# Mutating an antibody Fv against a DUF503 domain-containing protein

The binder covers a surface made mostly of helices and neighbouring loops on a DUF503 domain-containing protein from a Chloroflexota bacterium. Acidic and basic side chains are plentiful there, with some hydrophobic ones among them.

Target sequence: MTVVTVLTVELLIFESASLKDKRSVVRSVLQRTRNKFGVAAAEVDDQDDRTRAKLAFAAISSDSQISHANAQKVIEFLERERLDCQLGEVSTETFSL

Starting antibody Fv: VH: EVQLVESGGGLVQPGGSLRLSCAASGFTISSRSMSWVRQAPGKGLEWVATISRNPKFIYYLDSVKGRFTISRDSSKNTLYLQMNSLRAEDTAVYYCAPVINGAFEYWGQGTLVTVSS VL: DIQMTQSPSSLSASVGDRVTITCKASQNVYNLLAWYQQKPGKAPKTLIYLADILHTGVPSRFSGSGSGTDFTLTISSLQPEDFATYFCLQSDGEVMTFGQGTKVEIK

Predicted starting complex, target first:
């Protein structure tokens, strides 16, 4: 059985002076979450908005508890993140394939 | 304008305790990760501790773990460092600073802690 | 812990010189690298964050570059007020780590 947990996250970027500042923050988050948690990660909306970003993450496993736990690790990482952003709306959905 | 004022430093004997305070203005202290950074006289900068925006995530320099406790009081907009079991090597100027985009973009003036007999 | 090694430990330079300071991380710190300037008796001042973004009010003669493990601070034309000690900081790890510092002195 293949299980995928999709995590969608809004980041609120408070002190961004430019789109370059936001893109640097978002690139850092995506690279680090991929490397540290082995998830797929992408910016999926609001690419031209200086004040927010929509990110999506996918955790794959044979067990829904494991795929959900991996998505939860990403949420906790974002909660402790030291970049000038705040975690906004968070949603998860798990799919059996 | 962001301002940070450290206080509570002083002379203390080894094994003693001090509590440092950092009064913040110009931002809400709970909206940022907050850190203590120290500098021994004539030496480089050393990170000491961070409390994240979510206060269950707290990190310490290994040499102070178990002896120092970082905390904050949002109603007073103040960061604290409780320092117990002080050692001579803890002698330093202590700065507080918010972490903004992975950096300490604002610094206070520092407060001197001297640990000697 | 992530170790940060600065080079050189000190240098002597003249007004107008190009100055380059490097910082090497013991593991990948991505772009989570900042540069600080400190003058004697003063708190540090932020120059650069996220490896290459100039902090507000910092003169454009300062620039940062690099990613991953190798980072550079450049002062394109050294000014009298730039004689100071410079530090890098990594903030990727749970433990943040400064480099040991680079003292820039008048020749």

Residues are numbered sequentially along each chain, not by an antibody numbering scheme. All structures and binding outcomes here are predicted rather than measured.

In the starting model, the heavy-chain CDRs lie mainly over target Arg80 to Cys85, while the light-chain CDRs follow the helical stretch from target Asp21 to Lys36 and also reach target Arg82. Each variant is built on the best design so far and compared with it.

## Light-chain p.Ser91Asp

The predicted effect of light-chain p.Ser91Asp on binding is neutral. In CDR-L3, serine only grazes target Arg82, whereas aspartate lies against it and forms a salt bridge. Heavy-chain Ser33 and Thr50 also meet that arginine, but hydrogen bonds from heavy-chain Arg53 and Gly102 to the backbone of target Glu81 and Arg82 disappear. These losses may offset the new charge pair. Serine stays.

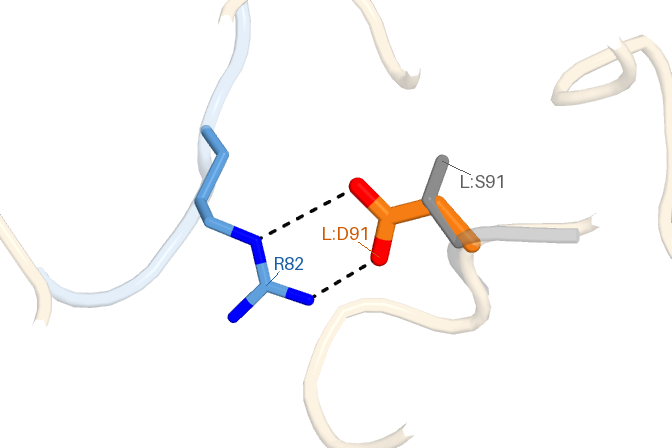
Light-chain p.Ser91Asp beside target Arg82, with the old side chain in gray, the new one in orange and the target in blue. Only one of the repeated predictions is pictured each time, with dashes for its possible hydrogen bonds; the discussion ignores those that don't recur across predictions.

## Light-chain p.Tyr49Thr

Swapped into the best design so far, light-chain p.Tyr49Thr does not appreciably alter predicted binding. This framework tyrosine brushes target Asp21, and the shorter threonine makes no consistent target contact. There seems to be little to lose here in this design, and the mutation is not kept.

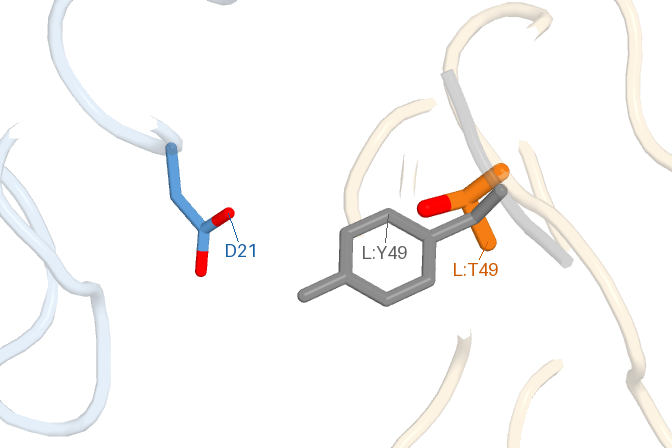
Light-chain p.Tyr49Thr with target Asp21.

## Heavy-chain p.Ser33Ile

What heavy-chain p.Ser33Ile does is leave modelled binding about as it was. The CDR-H1 serine sits at the fringe of target Glu81 and Arg82. Isoleucine rests against the arginine, but heavy-chain Val99 stops doing so, and heavy-chain Arg53 loses its hydrogen bond to the target Glu81 backbone. The added bulk appears merely to redistribute contacts, and the starting design stands.

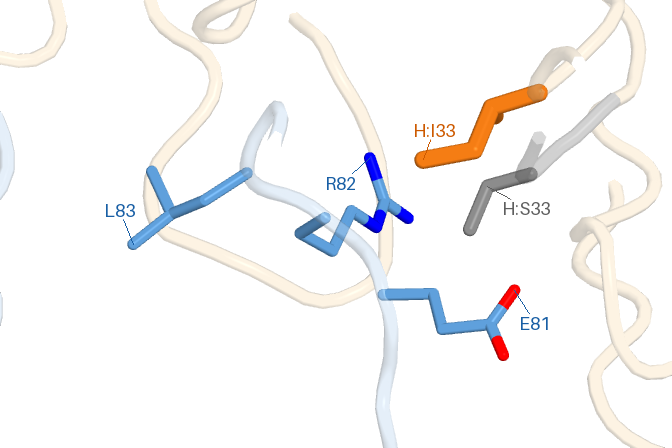
Heavy-chain p.Ser33Ile with target Glu81, Arg82 and Leu83.

## Heavy-chain p.Asn101Phe

With heavy-chain p.Asn101Phe, predicted binding improves. The CDR-H3 asparagine contacts only target Asp84, hydrogen bonding to its backbone. Phenylalanine still touches that residue and extends to target Ala17, Asp21 and Val25. Elsewhere, heavy-chain Ile100 now meets target Phe14, and light-chain Ile53 meets target Lys20.

Covering a partly hydrophobic patch with a nonpolar ring probably outweighs the lost hydrogen bonds, which include those from heavy-chain Arg53 and Gly102 to the backbone of target Glu81 and Arg82. The mutation is carried forward.

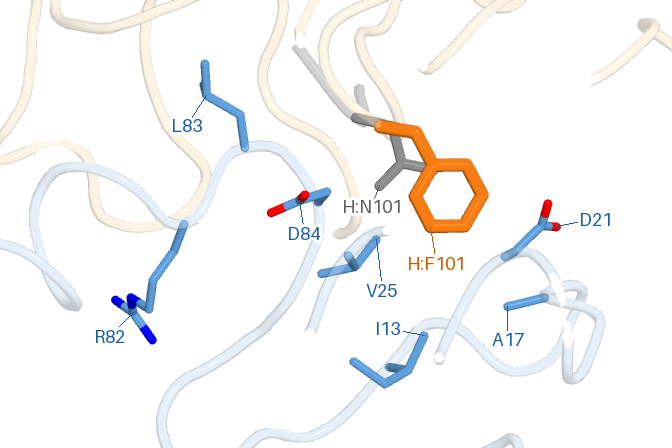
Heavy-chain p.Asn101Phe among target residues including Ala17, Asp21, Val25 and Asp84.

## Light-chain p.Gly93Asp

The prediction for light-chain p.Gly93Asp is that binding is flat. In this background, neither glycine nor aspartate at this CDR-L3 position holds a lasting contact with the target, so the new charge has no evident partner. Heavy-chain Ile100 leaves target Phe14, and light-chain Asn31 loses its bond to the target Ser24 backbone, at no clear cost. Glycine stays.

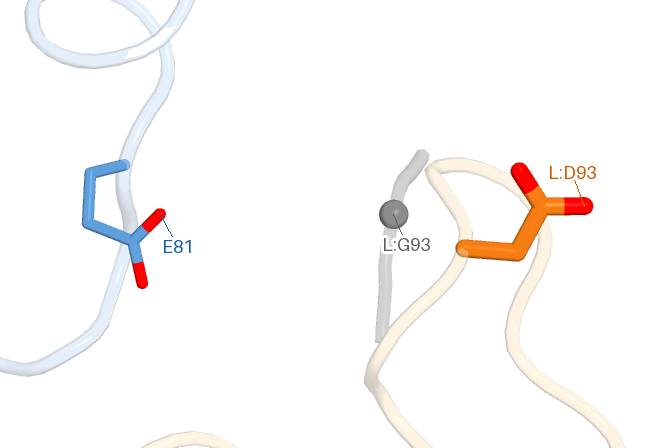
Light-chain p.Gly93Asp with target Glu81.

## Light-chain p.Leu32Phe

The computed effect of light-chain p.Leu32Phe on binding is strongly detrimental. Leucine in CDR-L1 lies against target Arg32, and phenylalanine adds target Ser28 and Leu83. However, light-chain Asp92 loses its salt bridge to target Lys36, light-chain Asn31 its bond to the target Ser24 backbone, and heavy-chain Ile100 its contact with target Phe14.

The latter two losses also occur in the neutral p.Gly93Asp variant, so they hardly explain the drop. More plausibly, the ring crowds a tight site and disturbs the salt bridge. Leucine stays.

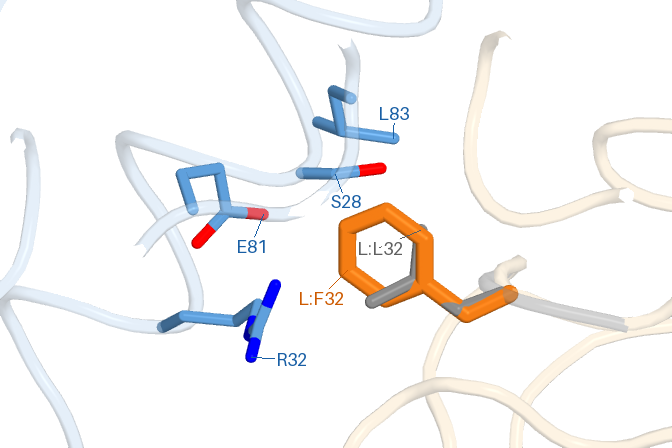
Light-chain p.Leu32Phe with target Ser28, Arg32, Glu81 and Leu83.

## Heavy-chain p.Phe101Trp

Introduced into the best design so far, heavy-chain p.Phe101Trp impairs predicted binding. Tryptophan still covers target Ala17, Asp21 and Val25 but no longer lies against target Asp84, which now pairs with heavy-chain Arg32. The larger ring may fit this patch less snugly, and phenylalanine is retained.

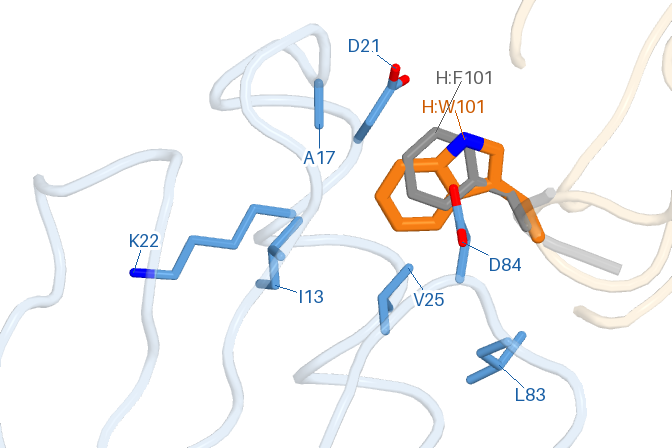
Heavy-chain p.Phe101Trp among target residues including Ala17, Asp21, Val25 and Asp84.

## Heavy-chain p.Phe101His

What heavy-chain p.Phe101His does is reduce expected binding. Histidine gives up phenylalanine's packing and instead hydrogen bonds to the backbone of target Glu15, whose side chain gains a salt bridge with heavy-chain Arg32. Heavy-chain Ile100 and light-chain Ile53 come away from target Phe14 and Lys20. As with asparagine, polar contacts seem a poor substitute for nonpolar coverage here. Phenylalanine stays.

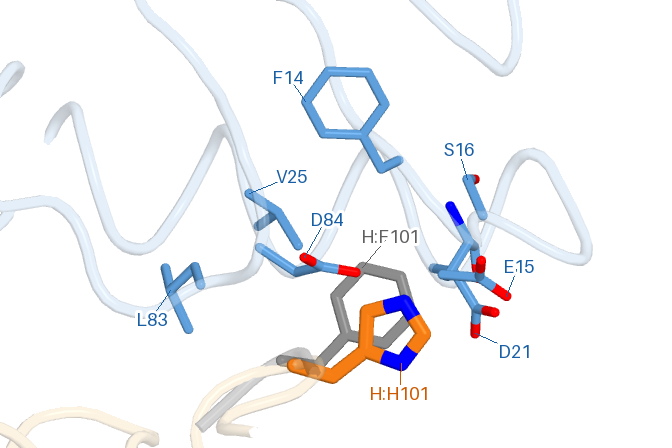
Heavy-chain p.Phe101His among target residues including Phe14, Glu15, Asp21 and Val25.

## Heavy-chain p.Val99Gly

With heavy-chain p.Val99Gly, modelled binding improves. By this stage the CDR-H3 valine has no stable target contact, and glycine only skims target Asp84. The gains lie elsewhere: heavy-chain Ser33 hydrogen bonds to target Asp84, heavy-chain Tyr59 meets target Arg82, and heavy-chain Phe101 reaches target Phe14. Removing the side chain may give the loops room or flexibility to settle closer. This variant becomes the best design so far.

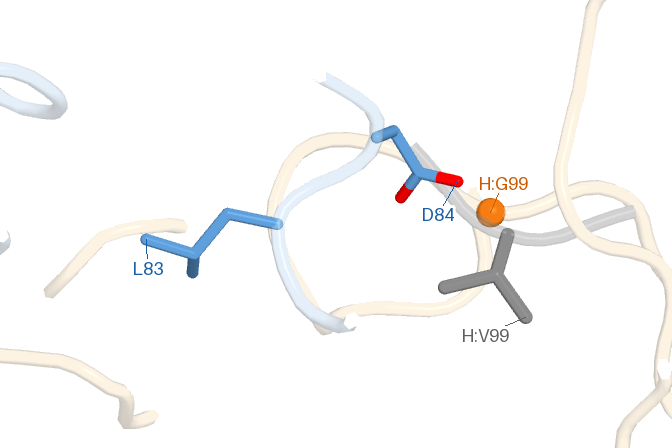
Heavy-chain p.Val99Gly with target Leu83 and Asp84.

## Heavy-chain p.Gly99Ala

The call for heavy-chain p.Gly99Ala is that predicted binding is down. Both residues make only marginal contact with target Asp84, so direct contacts do not explain the difference. Heavy-chain Phe101 loses target Cys85, and heavy-chain Arg53 shifts its hydrogen bond from target Gln86 to the Cys85 backbone. Together with the valine result, this suggests that even a methyl group hinders the loop's fit. Glycine stays.

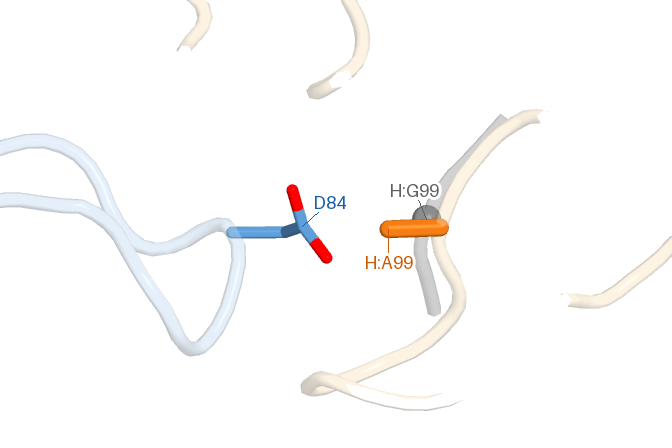
Heavy-chain p.Gly99Ala with target Asp84.

## Light-chain p.Asp92Tyr

The predicted effect of light-chain p.Asp92Tyr on binding is detrimental. The CDR-L3 aspartate forms salt bridges with target Arg32 and Lys36, whereas tyrosine only leans on the arginine. Heavy-chain Gly102 also loses its backbone hydrogen bond to target Asp84. A neutral ring probably cannot replace a negative charge facing this basic part of the helix, and the mutation is dropped.

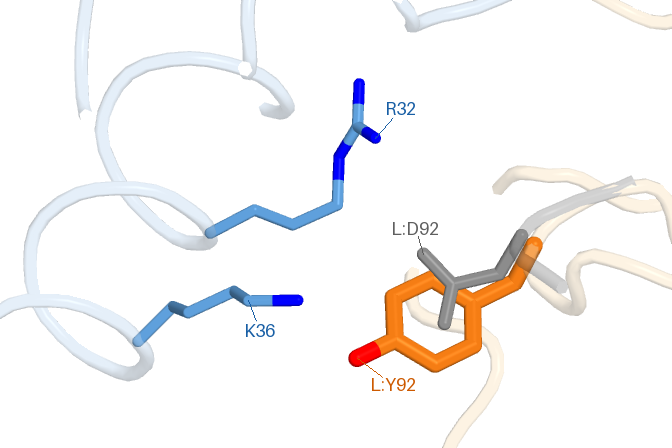
Light-chain p.Asp92Tyr with target Arg32 and Lys36.

## Heavy-chain p.Ser33Arg, p.Gly99Glu and p.Gly102Asp with light-chain p.Tyr49Phe

Swapped in together, heavy-chain p.Ser33Arg, p.Gly99Glu and p.Gly102Asp and light-chain p.Tyr49Phe severely impair predicted binding. Beforehand, heavy-chain Ser33 and the Gly102 backbone hydrogen bond to target Asp84, with heavy-chain Gly99 close by, and light-chain Tyr49 by now hydrogen bonds to target Asp21.

The variant cannot be placed reliably on the target, so its contacts are unknown. Larger, charged side chains might crowd target Asp84, and the acids might repel it, but no single mutation can be blamed. None is kept.

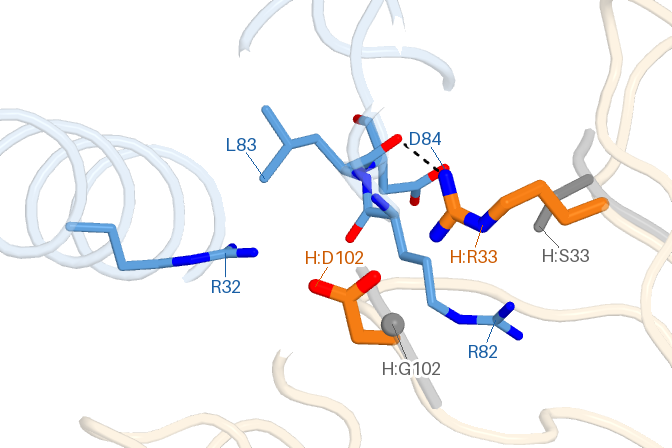
Heavy-chain p.Ser33Arg and p.Gly102Asp with target Arg32, Arg82, Leu83 and Asp84.

## Heavy-chain p.Phe57Ile and p.Tyr59Phe with light-chain p.Asn31Ser and p.Ile53Phe

What heavy-chain p.Phe57Ile and p.Tyr59Phe do alongside light-chain p.Asn31Ser and p.Ile53Phe is sharply reduce computed binding. In CDR-H2, Ile57 keeps the contacts with target Glu79 and Arg80, and Phe59 touches target Arg80 as well as Arg82. In CDR-L2, Phe53 keeps target Lys20 and exchanges target Asp21 for Ser24.

The clearest loss is in CDR-L1, where Ser31 lacks asparagine's hydrogen bonds to target Ser24 and Ser28. Heavy-chain Gly102 also loses its bond to target Asp84. These missing bonds are plausible causes, though this variant cannot separate its mutations. All are discarded.

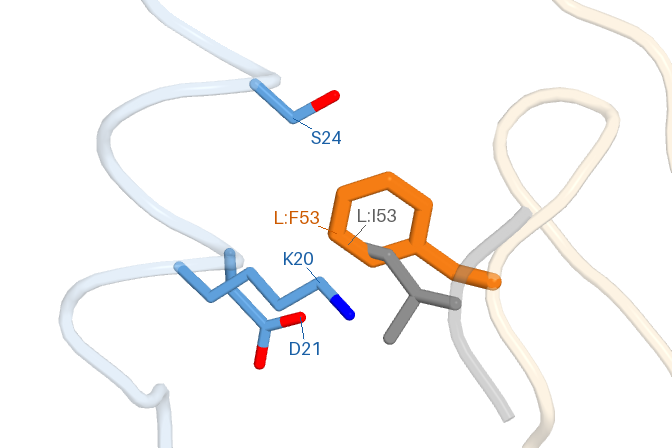
Light-chain p.Ile53Phe with target Lys20, Asp21 and Ser24.

## Heavy-chain p.Arg32His and p.Ile100Tyr with light-chain p.Asp92Glu and p.Val95Pro

With heavy-chain p.Arg32His and p.Ile100Tyr plus light-chain p.Asp92Glu and p.Val95Pro, predicted binding improves. In CDR-H1, His32 rests against target Phe14, which arginine scarcely reaches. In CDR-H3, Tyr100 preserves isoleucine's contact with target Phe14 and its backbone hydrogen bond to target Asp84. Light-chain Glu92 retains the salt bridges to target Arg32 and Lys36, while light-chain position 95 has no persistent target contact either way.

Hydrogen bonds from heavy-chain Arg53 to target Gln86 and from the light-chain Glu94 backbone to target Arg82 are lost. Aromatic packing around target Phe14, or a CDR-L3 stiffened by proline, could more than compensate, but the credit belongs to the set. All are carried forward.

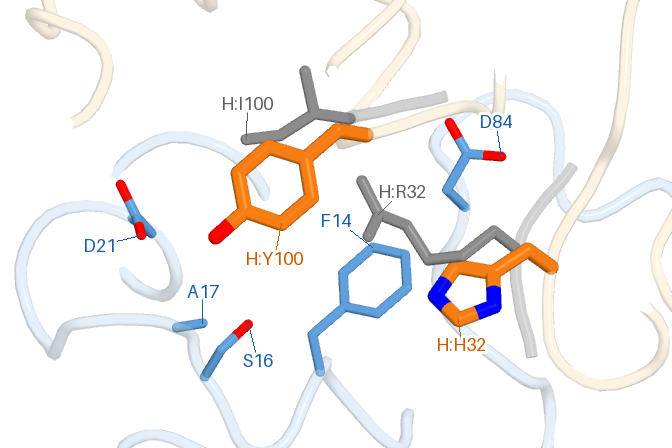
Heavy-chain p.Ile100Tyr and p.Arg32His with target Phe14, Ser16, Ala17, Asp21 and Asp84.

## Light-chain p.Asn31Ser

The prediction for light-chain p.Asn31Ser is that binding is sharply down. Asparagine hydrogen bonds to the side chains of target Ser24 and Ser28 and to the Ser24 backbone. Serine only just reaches target Ser28, and light-chain Leu50 loses its contact with target Ser24.

Serine is probably too short to bridge adjacent turns of the helix as the amide does. Because the mutation is this costly alone, it could account for much of the drop in the earlier combination containing it. Asparagine stays.

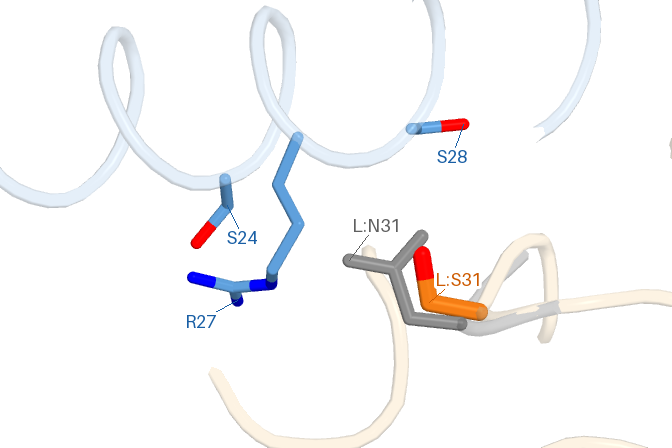
Light-chain p.Asn31Ser with target Ser24, Arg27 and Ser28.

## The resulting design

The best design overall carries heavy-chain p.Arg32His, p.Val99Gly, p.Ile100Tyr and p.Asn101Phe with light-chain p.Asp92Glu and p.Val95Pro. Its predicted binding is far better than that of the start, and its interface is modelled with confidence.

Final sequence: VH: EVQLVESGGGLVQPGGSLRLSCAASGFTISSHSMSWVRQAPGKGLEWVATISRNPKFIYYLDSVKGRFTISRDSSKNTLYLQMNSLRAEDTAVYYCAPGYFGAFEYWGQGTLVTVSS VL: DIQMTQSPSSLSASVGDRVTITCKASQNVYNLLAWYQQKPGKAPKTLIYLADILHTGVPSRFSGSGSGTDFTLTISSLQPEDFATYFCLQSEGEPMTFGQGTKVEIK

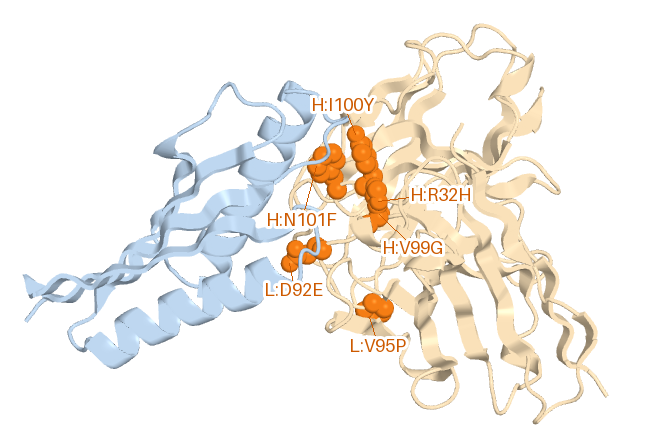
The whole final complex, with the target in pale blue, the binder in pale orange and the side chains that differ from the start as orange spheres.

## What this target wants from a binder

The predictions favor a medium-sized nonpolar ring at heavy-chain 101, where phenylalanine ends up against target Ile13, Phe14, Ala17, Asp21, Val25 and Cys85. They also favor glycine at heavy-chain 99, with heavy-chain Ser33 and the CDR-H3 backbone hydrogen bonding to target Asp84. Rings at heavy-chain 32 and 100 sit against target Phe14, though they are supported only as part of a combination.

Along the target helix, the models prefer light-chain Asn31 opposite target Ser24 and Ser28, light-chain Leu32 against target Arg32 and Leu83, and an acid at light-chain 92 facing target Arg32 and Lys36.

The predictions argue against tryptophan or polar side chains at heavy-chain 101, added bulk at heavy-chain 99, serine at light-chain 31, phenylalanine at light-chain 32 and tyrosine at light-chain 92. New contacts with target Arg82 from light-chain 91 or heavy-chain 33 bring no predicted gain, so an added contact is best weighed against what the rest of the interface gives up.